# A nanobody against a Streptomyces DUF4111 domain-containing protein

The starting design is a 126-residue nanobody that rests its three complementarity-determining regions (CDRs) on a helical surface of a DUF4111 domain-containing protein from Streptomyces. All structures and binding outcomes here are computed rather than measured.

Target sequence: MPAEDVARAVVAGVPGLLGELAEDTRNVLLTLARAWVTLDTGAVVPKGAAAGWALGRLPGEHRPALAHAREVYLGEAEENWGRVGPGRVADCAAYLAGRVRELAPGSG

Starting nanobody: QVQLQESGGGLVQAGGSLRLSCAASGSSFVIISAGWYRQAPGKEREFVAGIDLFGPTDYADSVKGRFTISRDNAKNTVYLQMNSLKPEDTAVYYCAVRVLNPETATVGPGDEYDYWGQGTQVTVSS

Here is the predicted structure of the unmutated complex.
């Protein structure tokens, strides 16, 4: 587990990150995945590895958006969020943010 | 809570143009999708145009090629550019949005809009 100060800072940044969803979709999803693995395991890993870790733990309906983000980040696909769909993107972002918030110190 | 304020309506001659604006204000929110609807007196409300995070999604057949929906995320504003207006375009125009609340990380139901505006009158004279 990271220090409580670091965990609080990560969680405090989530609302601002979600505010960028439309303009910076790939980075928002990857950063949330990285936040999740960091808070869950204490390990700091590259965004591609973080996305891979999260993909193994996501419900199936949320995997397409994060998988696309990871593939684009790794240079394996052209970025096309229209093909994924805005609903899937929004639902995936909300789910990832929820996992991060659940790991906050003192979370209810 | 999010409030929507439409503006830009008015009286215009057939063949003219108007640009409607839908300004969203309120607590922390991200517009996931938005739409313009219209209702003429004695008629049912009808879909005009839709837009999501990634651009325009659809237009009613009656407005294709004449109307363009767009958005400015920095201003939290959705627009409807209305060209080549016809008397049958006369109606009250409403905007509606579906939002993500970044503070709670929650999204409204995918099959409905969360907030609706009060409407702006567009009147096209012959």
């Amino acid at each position: 587990m990271p220090a409580e100060d670091v965990a609080r800072a990560v969680v405090a940044g989530v609302p601002g990150l979600l505010g960028e969803l439309a303009e910076d979709t790939r980075n928002v999803l990857l950063t949330l995945a990285r936040a999740w693995v960091t808070l869950d395991t204490g390990a700091v890993v590259p965004k591609g590895a973080a996305a891979g870790w999260a993909l193994g733990r996501l419900p199936g309906e949320h995997r397409p958006a994060l998988a696309h983000a990871r593939e684009v980040y790794l240079g394996e696909a052209e970025e096309n969020w229209g093909r994924v769909g805005p609903g899937r993107v929004a639902d995936c972002a909300a789910y990832l943010a929820g996992r991060v918030r659940e790991l906050a110190p003192g979370s209810g | 809570q999010v409030q929507l304020q439409e503006s830009g309506g008015g009286l215009v001659q057939a063949g003219g143009s108007l640009r409607l604006s839908c300004a969203a204000s309120g607590s922390s929110f991200v517009i996931i999708s938005a739409g313009w609807y219209r209702q003429a007196p004695g008629k049912e409300r009808e879909f005009v145009a839709g837009i999501d995070l990634f651009g325009p999604t659809d237009y009613a057949d009656s407005v294709k090629g004449r109307f363009t929906i767009s958005r400015d995320n920095a201003k939290n504003t959705v627009y409807l550019q209305m060209n080549s207006l016809k008397p049958e375009d006369t109606a009250v125009y409403y905007c509606a949005v579906r939002v993500l609340n970044p503070e709670t990380a929650t999204v409204g139901p995918g099959d409905e809009y969360d907030y609706w505006g009060q409407g702006t009158q567009v009147t096209v004279s012959s």

Numbering runs sequentially along each chain and follows no antibody scheme. In CDR1, Val30 and Ile32 lie against target Gly19 and Ala90. CDR2 covers a patch that includes target Leu21, Trp81 and Pro86, while CDR3 reaches target Pro15, Leu18, Ala90 and Arg101. Framework Asn73 forms a hydrogen bond with target Glu23. Each design is built from, and compared with, the best so far, called the incumbent.

## Contacts across the three loops

V30F enlarges the valine that sits against target Gly19. Taken on its own, the swap appears to disfavor predicted binding. The variant cannot be placed reliably, so its contacts are unknown. Glycine lets a partner approach the helix backbone closely, which may leave too little room for a phenyl ring.

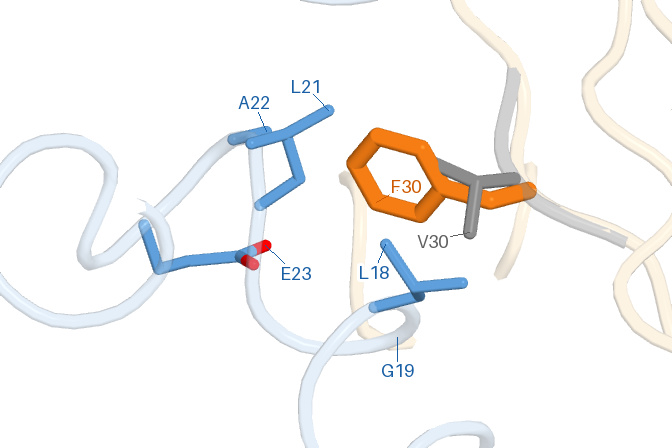
V30F laid onto the earlier pose, with the old side chain gray, the new one orange, and target residues, including Leu18, Gly19 and Ala22, blue. Throughout, dashed lines are the polar contacts of just the one model drawn; some don't hold up in repeat predictions, and the text doesn't count them.

L53F+F54W+A105Y enlarges three binder residues. Leu53 contacts target Leu21, Ala22 and Pro86; Phe54 contacts Trp81, Pro86 and Val89; and Ala105 grazes Leu18 and the helix around Ala97. The model suggests that these swaps may render the binder less potent than the incumbent. No dependable pose emerges. Crowding is plausible, but cannot be traced to one swap.

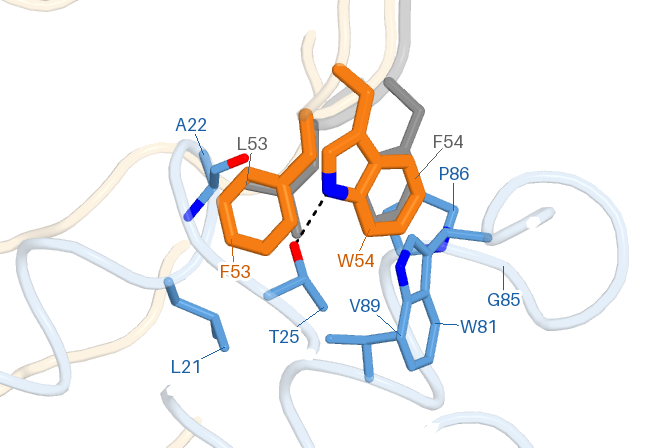
L53F and F54W beside target Leu21, Ala22, Trp81, Pro86 and Val89.

L100Y replaces the CDR3 leucine resting on target Leu18. With this swap, the binder is expected to bind less tightly. Its placement becomes uncertain, perhaps because a rigid ring with a polar tip fits this aliphatic surface less well.

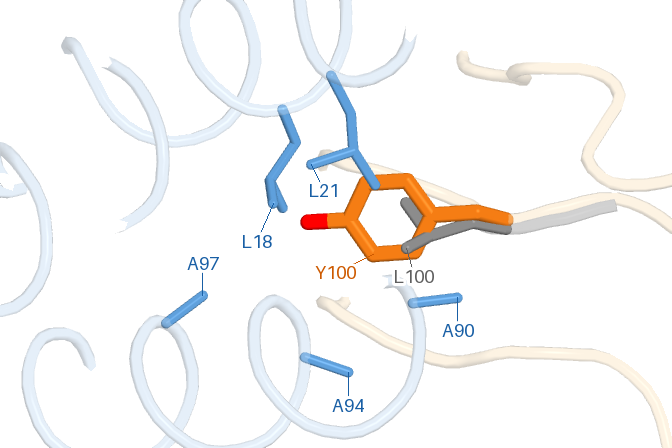
L100Y overlaid on the earlier pose, near target Leu18, Ala90 and Ala94.

D52I puts a hydrophobic side chain in place of the aspartate touching target Pro86. The affinity prediction is a decline from the incumbent, and no clear binding mode remains. Although isoleucine might seem a natural partner for proline, the aspartate may help shape CDR2.

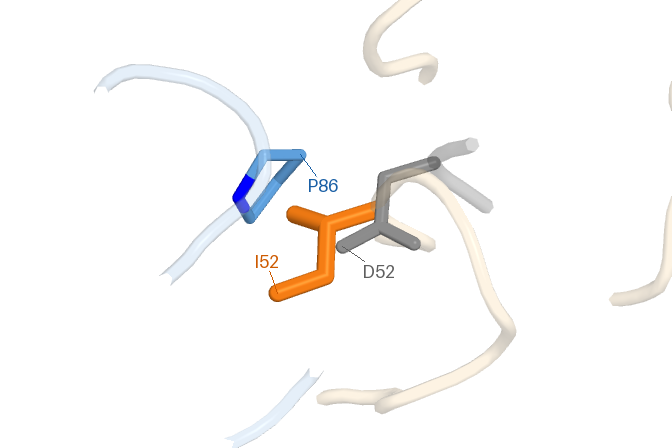
D52I next to target Pro86.

L53Y+F54D+P102D alters the CDR2 pair flanking target Pro86, along with the proline lying on target Pro15 and Leu18. Grafting these swaps onto the incumbent loosens its predicted grip. The pose is unresolved, but placing carboxylates against two nonpolar patches would probably carry a desolvation cost.

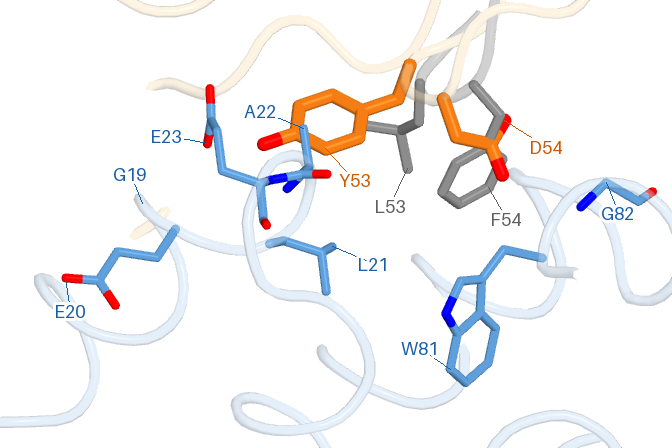
L53Y and F54D superimposed on the earlier pose, with target Leu21, Ala22, Glu23 and Trp81.

L53H+F54R+L100T makes the same CDR2 pair polar and shortens the residue contacting target Leu18. This variant's computed affinity is lower than the incumbent's, and it finds no convincing orientation. Lost hydrophobic packing is a likely cause, though the three contributions cannot be separated. The starting design remains the incumbent.

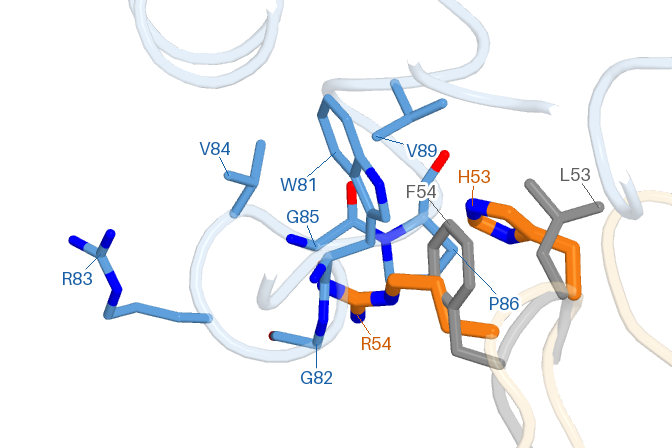
L53H and F54R mapped onto the earlier pose, near target Trp81, Pro86 and Val89.

## The CDR3 tip and the CDR2 patch

E103V replaces the glutamate lying against target Pro15. On its own, it appears to favor predicted binding strongly, and the design becomes the incumbent. Val103 only brushes target Pro15 and Arg101, so its contacts do not explain the gain. Removing a charge from beside a nonpolar ring may be what helps.

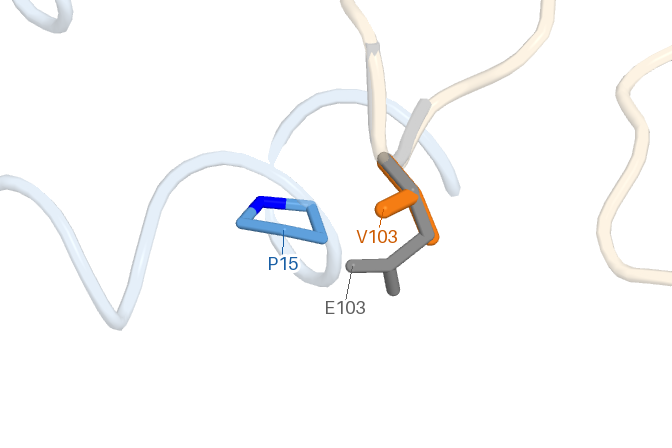
E103V beside target Pro15.

P102A removes the proline ring that meets target Pro15 and Leu18. The prediction is that it may leave the binder about as potent as the incumbent, and it is not adopted. Ala102 keeps both contacts, and binder Leu100 gains one with target Ala94, suggesting that the ring is dispensable.

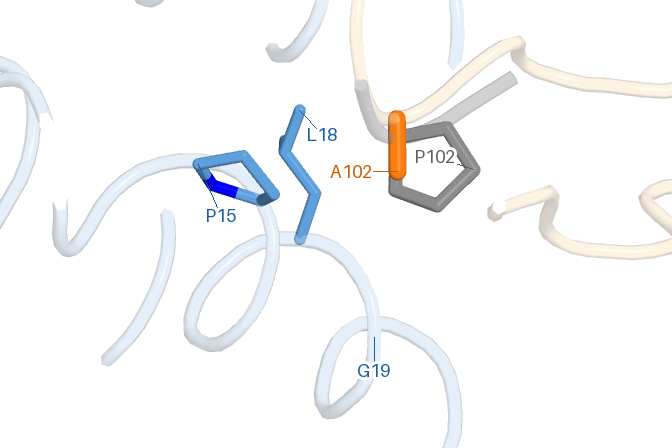
P102A with target Pro15, Leu18 and Gly19.

D52S+F54K+V103A changes an aspartate now only grazing target Pro86, a phenylalanine seated on Thr25, Trp81 and Val89, and the valine near Pro15 and Arg101. With these swaps, the binder is expected to bind less tightly. Ser52 contacts Pro86 and Ala103 stays peripheral. Lys54 keeps Trp81 and hydrogen-bonds to the backbone of target Glu23, but gives up Thr25 and Val89. Elsewhere, binder Leu53 trades target Leu21 for Val89, and the incumbent's salt bridge from Arg98 to target Asp91 disappears. These losses seem to outweigh the hydrogen bond and added packing by binder Val30 and Asn73.

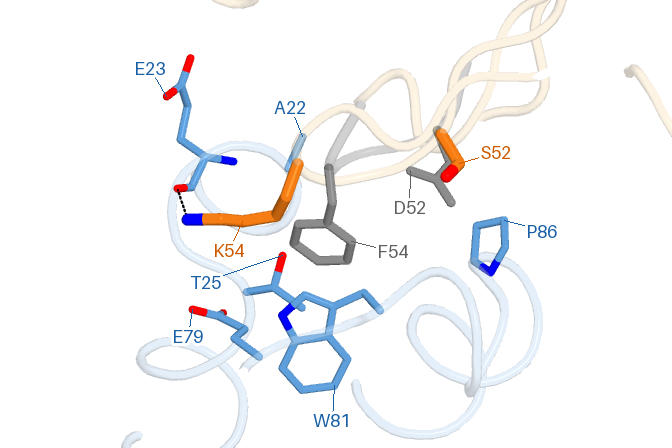
D52S and F54K, with the old binder laid onto the new pose, near target Glu23, Thr25, Trp81 and Pro86.

## CDR3 and the helices beneath it

V103L lengthens the valine that skims target Pro15 and Arg101. The affinity prediction is an improvement over the incumbent, and the swap is carried forward. Leu103 settles against Pro15 and makes a backbone hydrogen bond with Arg101. Its extra reach probably allows both interactions at once.

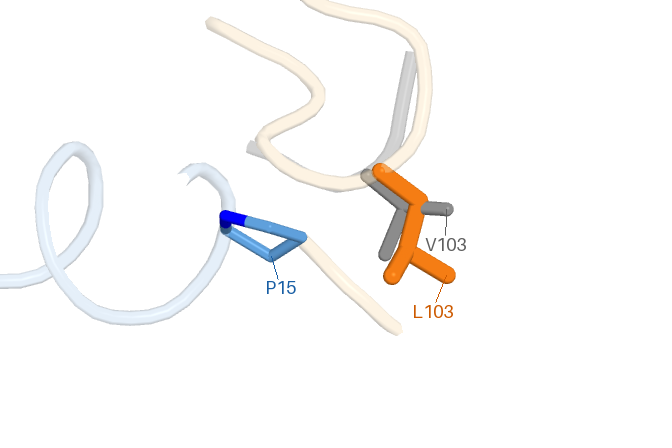
V103L next to target Pro15.

P102V+L103R+A105G changes that leucine, the proline on target Pro15 and Leu18, and the alanine now resting on target Ala97. Grafting them onto the incumbent greatly loosens its modelled grip, leaving no trustworthy pose. Arginine returns a charge to position 103, while glycine removes a methyl group and may slacken the loop. Any of the three swaps could contribute.

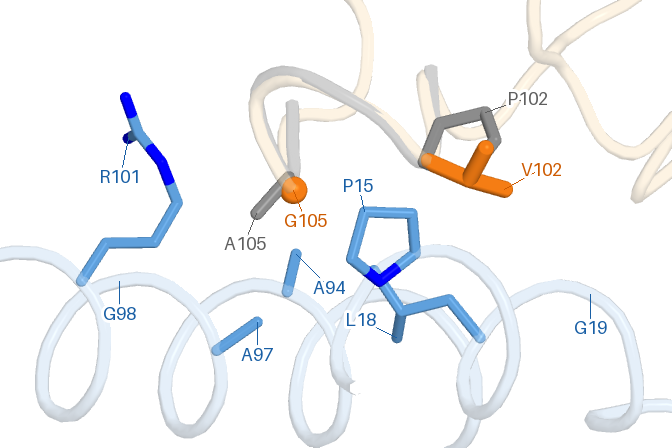
P102V and A105G among target Pro15, Leu18, Ala97 and Arg101.

R98K keeps the positive charge of the arginine paired with target Asp91. The variant's computed affinity falls far below the incumbent's. Lys98 makes no persistent target contact, perhaps because it lacks the reach and hydrogen-bonding geometry of arginine.

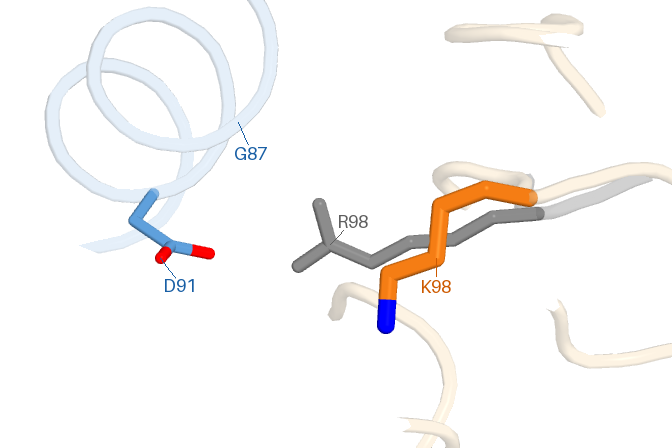
R98K with target Gly87 and Asp91.

P102F introduces an aromatic ring where proline meets target Pro15 and Leu18. Taken alone, it appears to disfavor predicted binding strongly. Phe102 keeps both partners and adds target Gly19, but binder Leu53 loses target Leu21 and binder Ala105 loses target Ala97. The ring may act as a wedge, lifting other parts of the interface.

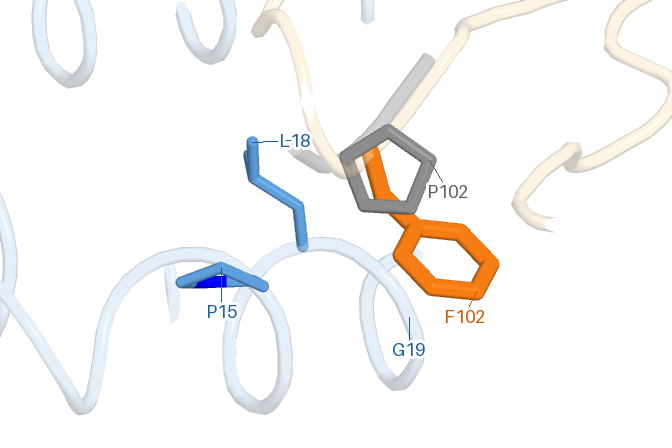
P102F beside target Pro15, Leu18 and Gly19.

P56G+P102A+A105V changes a CDR2 proline with no lasting target contact, the proline on target Pro15 and Leu18, and the alanine on target Ala97. The model suggests that the combination may render the binder more potent, and it becomes the incumbent. Gly56 stays out of contact, Ala102 keeps both partners, and Val105 spans target Ala97 and Arg101. Binder Val30 gains target Leu18, while the Arg98 salt bridge is lost. Since P102A alone was about neutral earlier, the added valine packing is an attractive explanation, but no design isolates it from P56G.

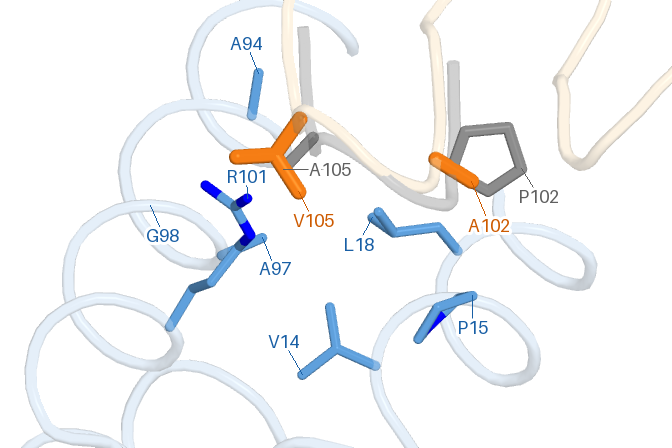
P102A and A105V with target Pro15, Leu18, Ala97 and Arg101.

A102I enlarges the alanine lying on target Pro15 and Leu18. With it, the binder is expected to bind less tightly. Ile102 has the same partners and the Arg98 salt bridge returns, but binder Val30 loses Leu18. As with phenylalanine, bulk here seems to disturb packing elsewhere.

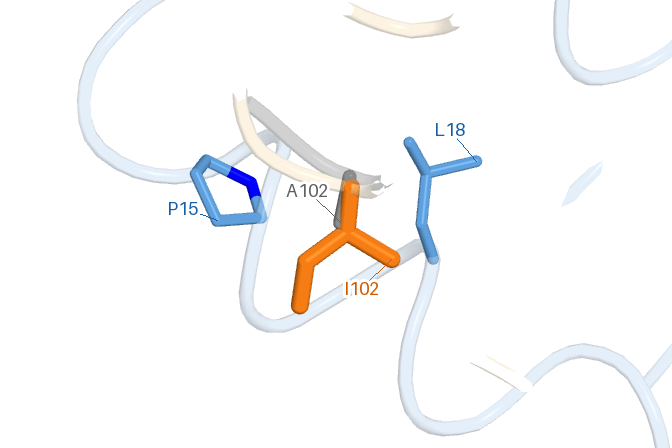
A102I near target Pro15 and Leu18.

T104I replaces a threonine in glancing contact with target Arg101. The affinity prediction is a decline from the incumbent. Ile104 remains just as marginal, and binder Val105 gains target Ala94, so the contacts do not account for the result.

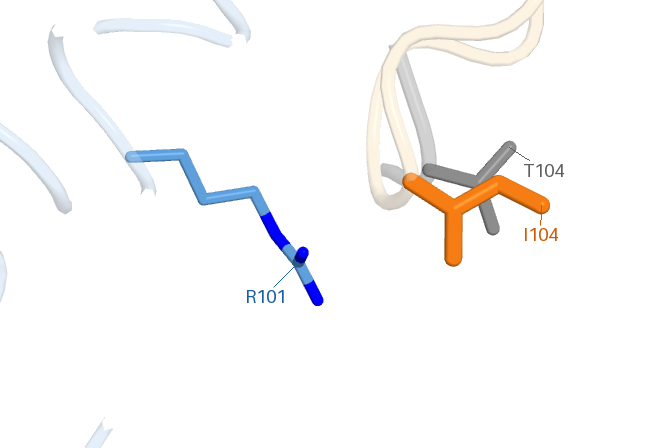
T104I beside target Arg101.

## Around target Pro86 and Ala90

D52S shortens and neutralizes the aspartate against target Pro86. Grafting it onto the incumbent sharply loosens the predicted grip, and the binder can no longer be positioned with confidence. Since isoleucine also fared poorly, the carboxylate itself may matter, possibly by organizing the loop.

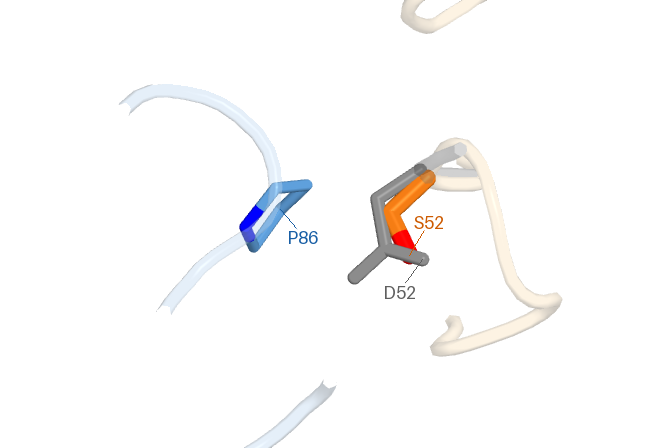
D52S overlaid on the earlier pose, next to target Pro86.

L53Y+A102Y+T104E changes the leucine on target Leu21 and Ala22, the alanine on Pro15 and Leu18, and the threonine near Arg101. This variant's computed affinity is far lower than the incumbent's, and its pose is uncertain. The result fits the apparent size limit at position 102, although the other swaps may share responsibility.

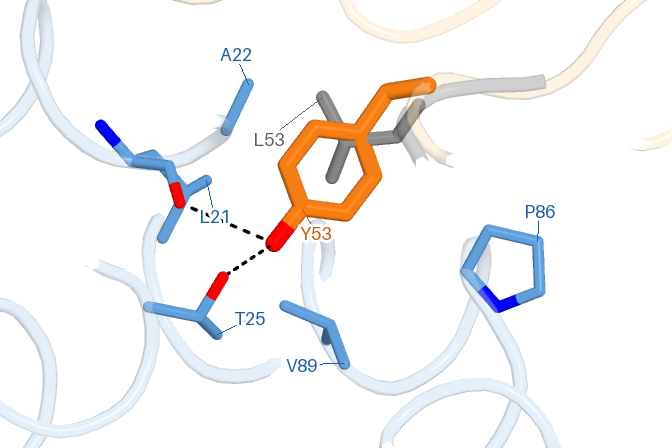
L53Y among target Leu21, Ala22, Thr25, Pro86 and Val89.

I32P replaces the CDR1 isoleucine covering target Ala90. By itself, it appears to disfavor predicted binding markedly. No reliable arrangement is found. Proline has less reach and lacks a backbone amide hydrogen, so it may both remove the contact and distort the loop.

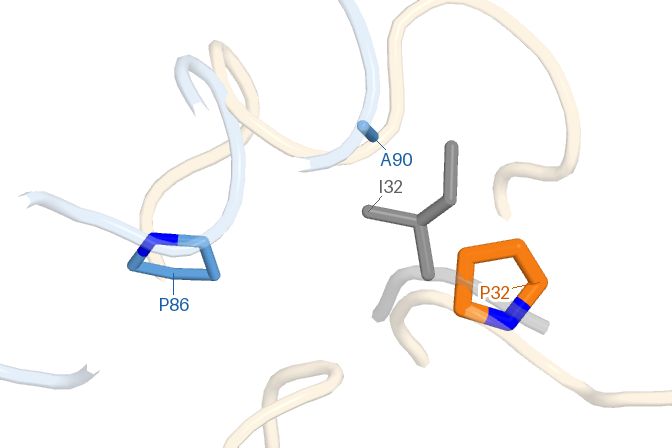
I32P laid onto the earlier pose, with target Pro86 and Ala90.

## The resulting interface

The best design carries P56G+P102A+E103L+A105V relative to the start. Its predicted binding is far better, and its interface is modelled with moderate confidence.

Final nanobody: QVQLQESGGGLVQAGGSLRLSCAASGSSFVIISAGWYRQAPGKEREFVAGIDLFGGTDYADSVKGRFTISRDNAKNTVYLQMNSLKPEDTAVYYCAVRVLNALTVTVGPGDEYDYWGQGTQVTVSS

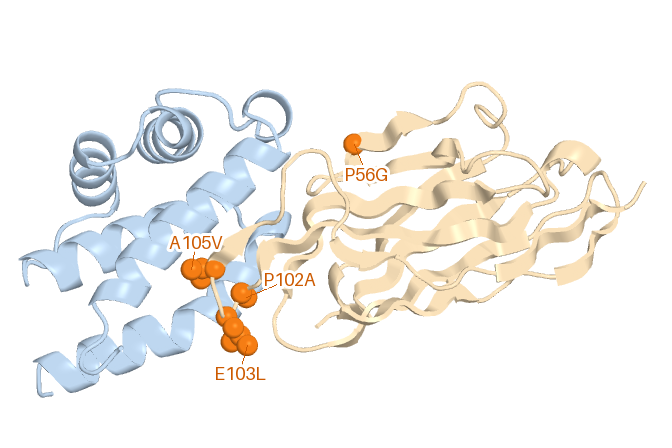
The final complex, with the target pale blue, the binder pale orange and side chains that differ from the start as orange spheres.

The predictions favor a largely hydrophobic binding surface with closely matched side-chain sizes. In CDR3, that means leucine at 100 against target Leu18 and Ala94, a compact alanine or proline at 102, and leucine at 103 against target Pro15, with a backbone hydrogen bond to Arg101. Valine at 105 appears to suit target Ala97 and Arg101, though it was tested only in combination. In CDR2, Leu53 covers target Leu21 and Ala22, and Phe54 covers the patch around Trp81; every combination replacing either fared worse. Val30, Ile32, Val107 and the Asn73 hydrogen bond complete the binder's footprint.

The predictions also favor keeping Asp52, Thr104 and Arg98, although the arginine's salt bridge is absent from the final model. They argue against aromatic rings at 30, 100 and 102, proline at 32 and, more tentatively, charge at 54 or 103. Added bulk is favored only where it seems to close a gap without displacing neighboring packing.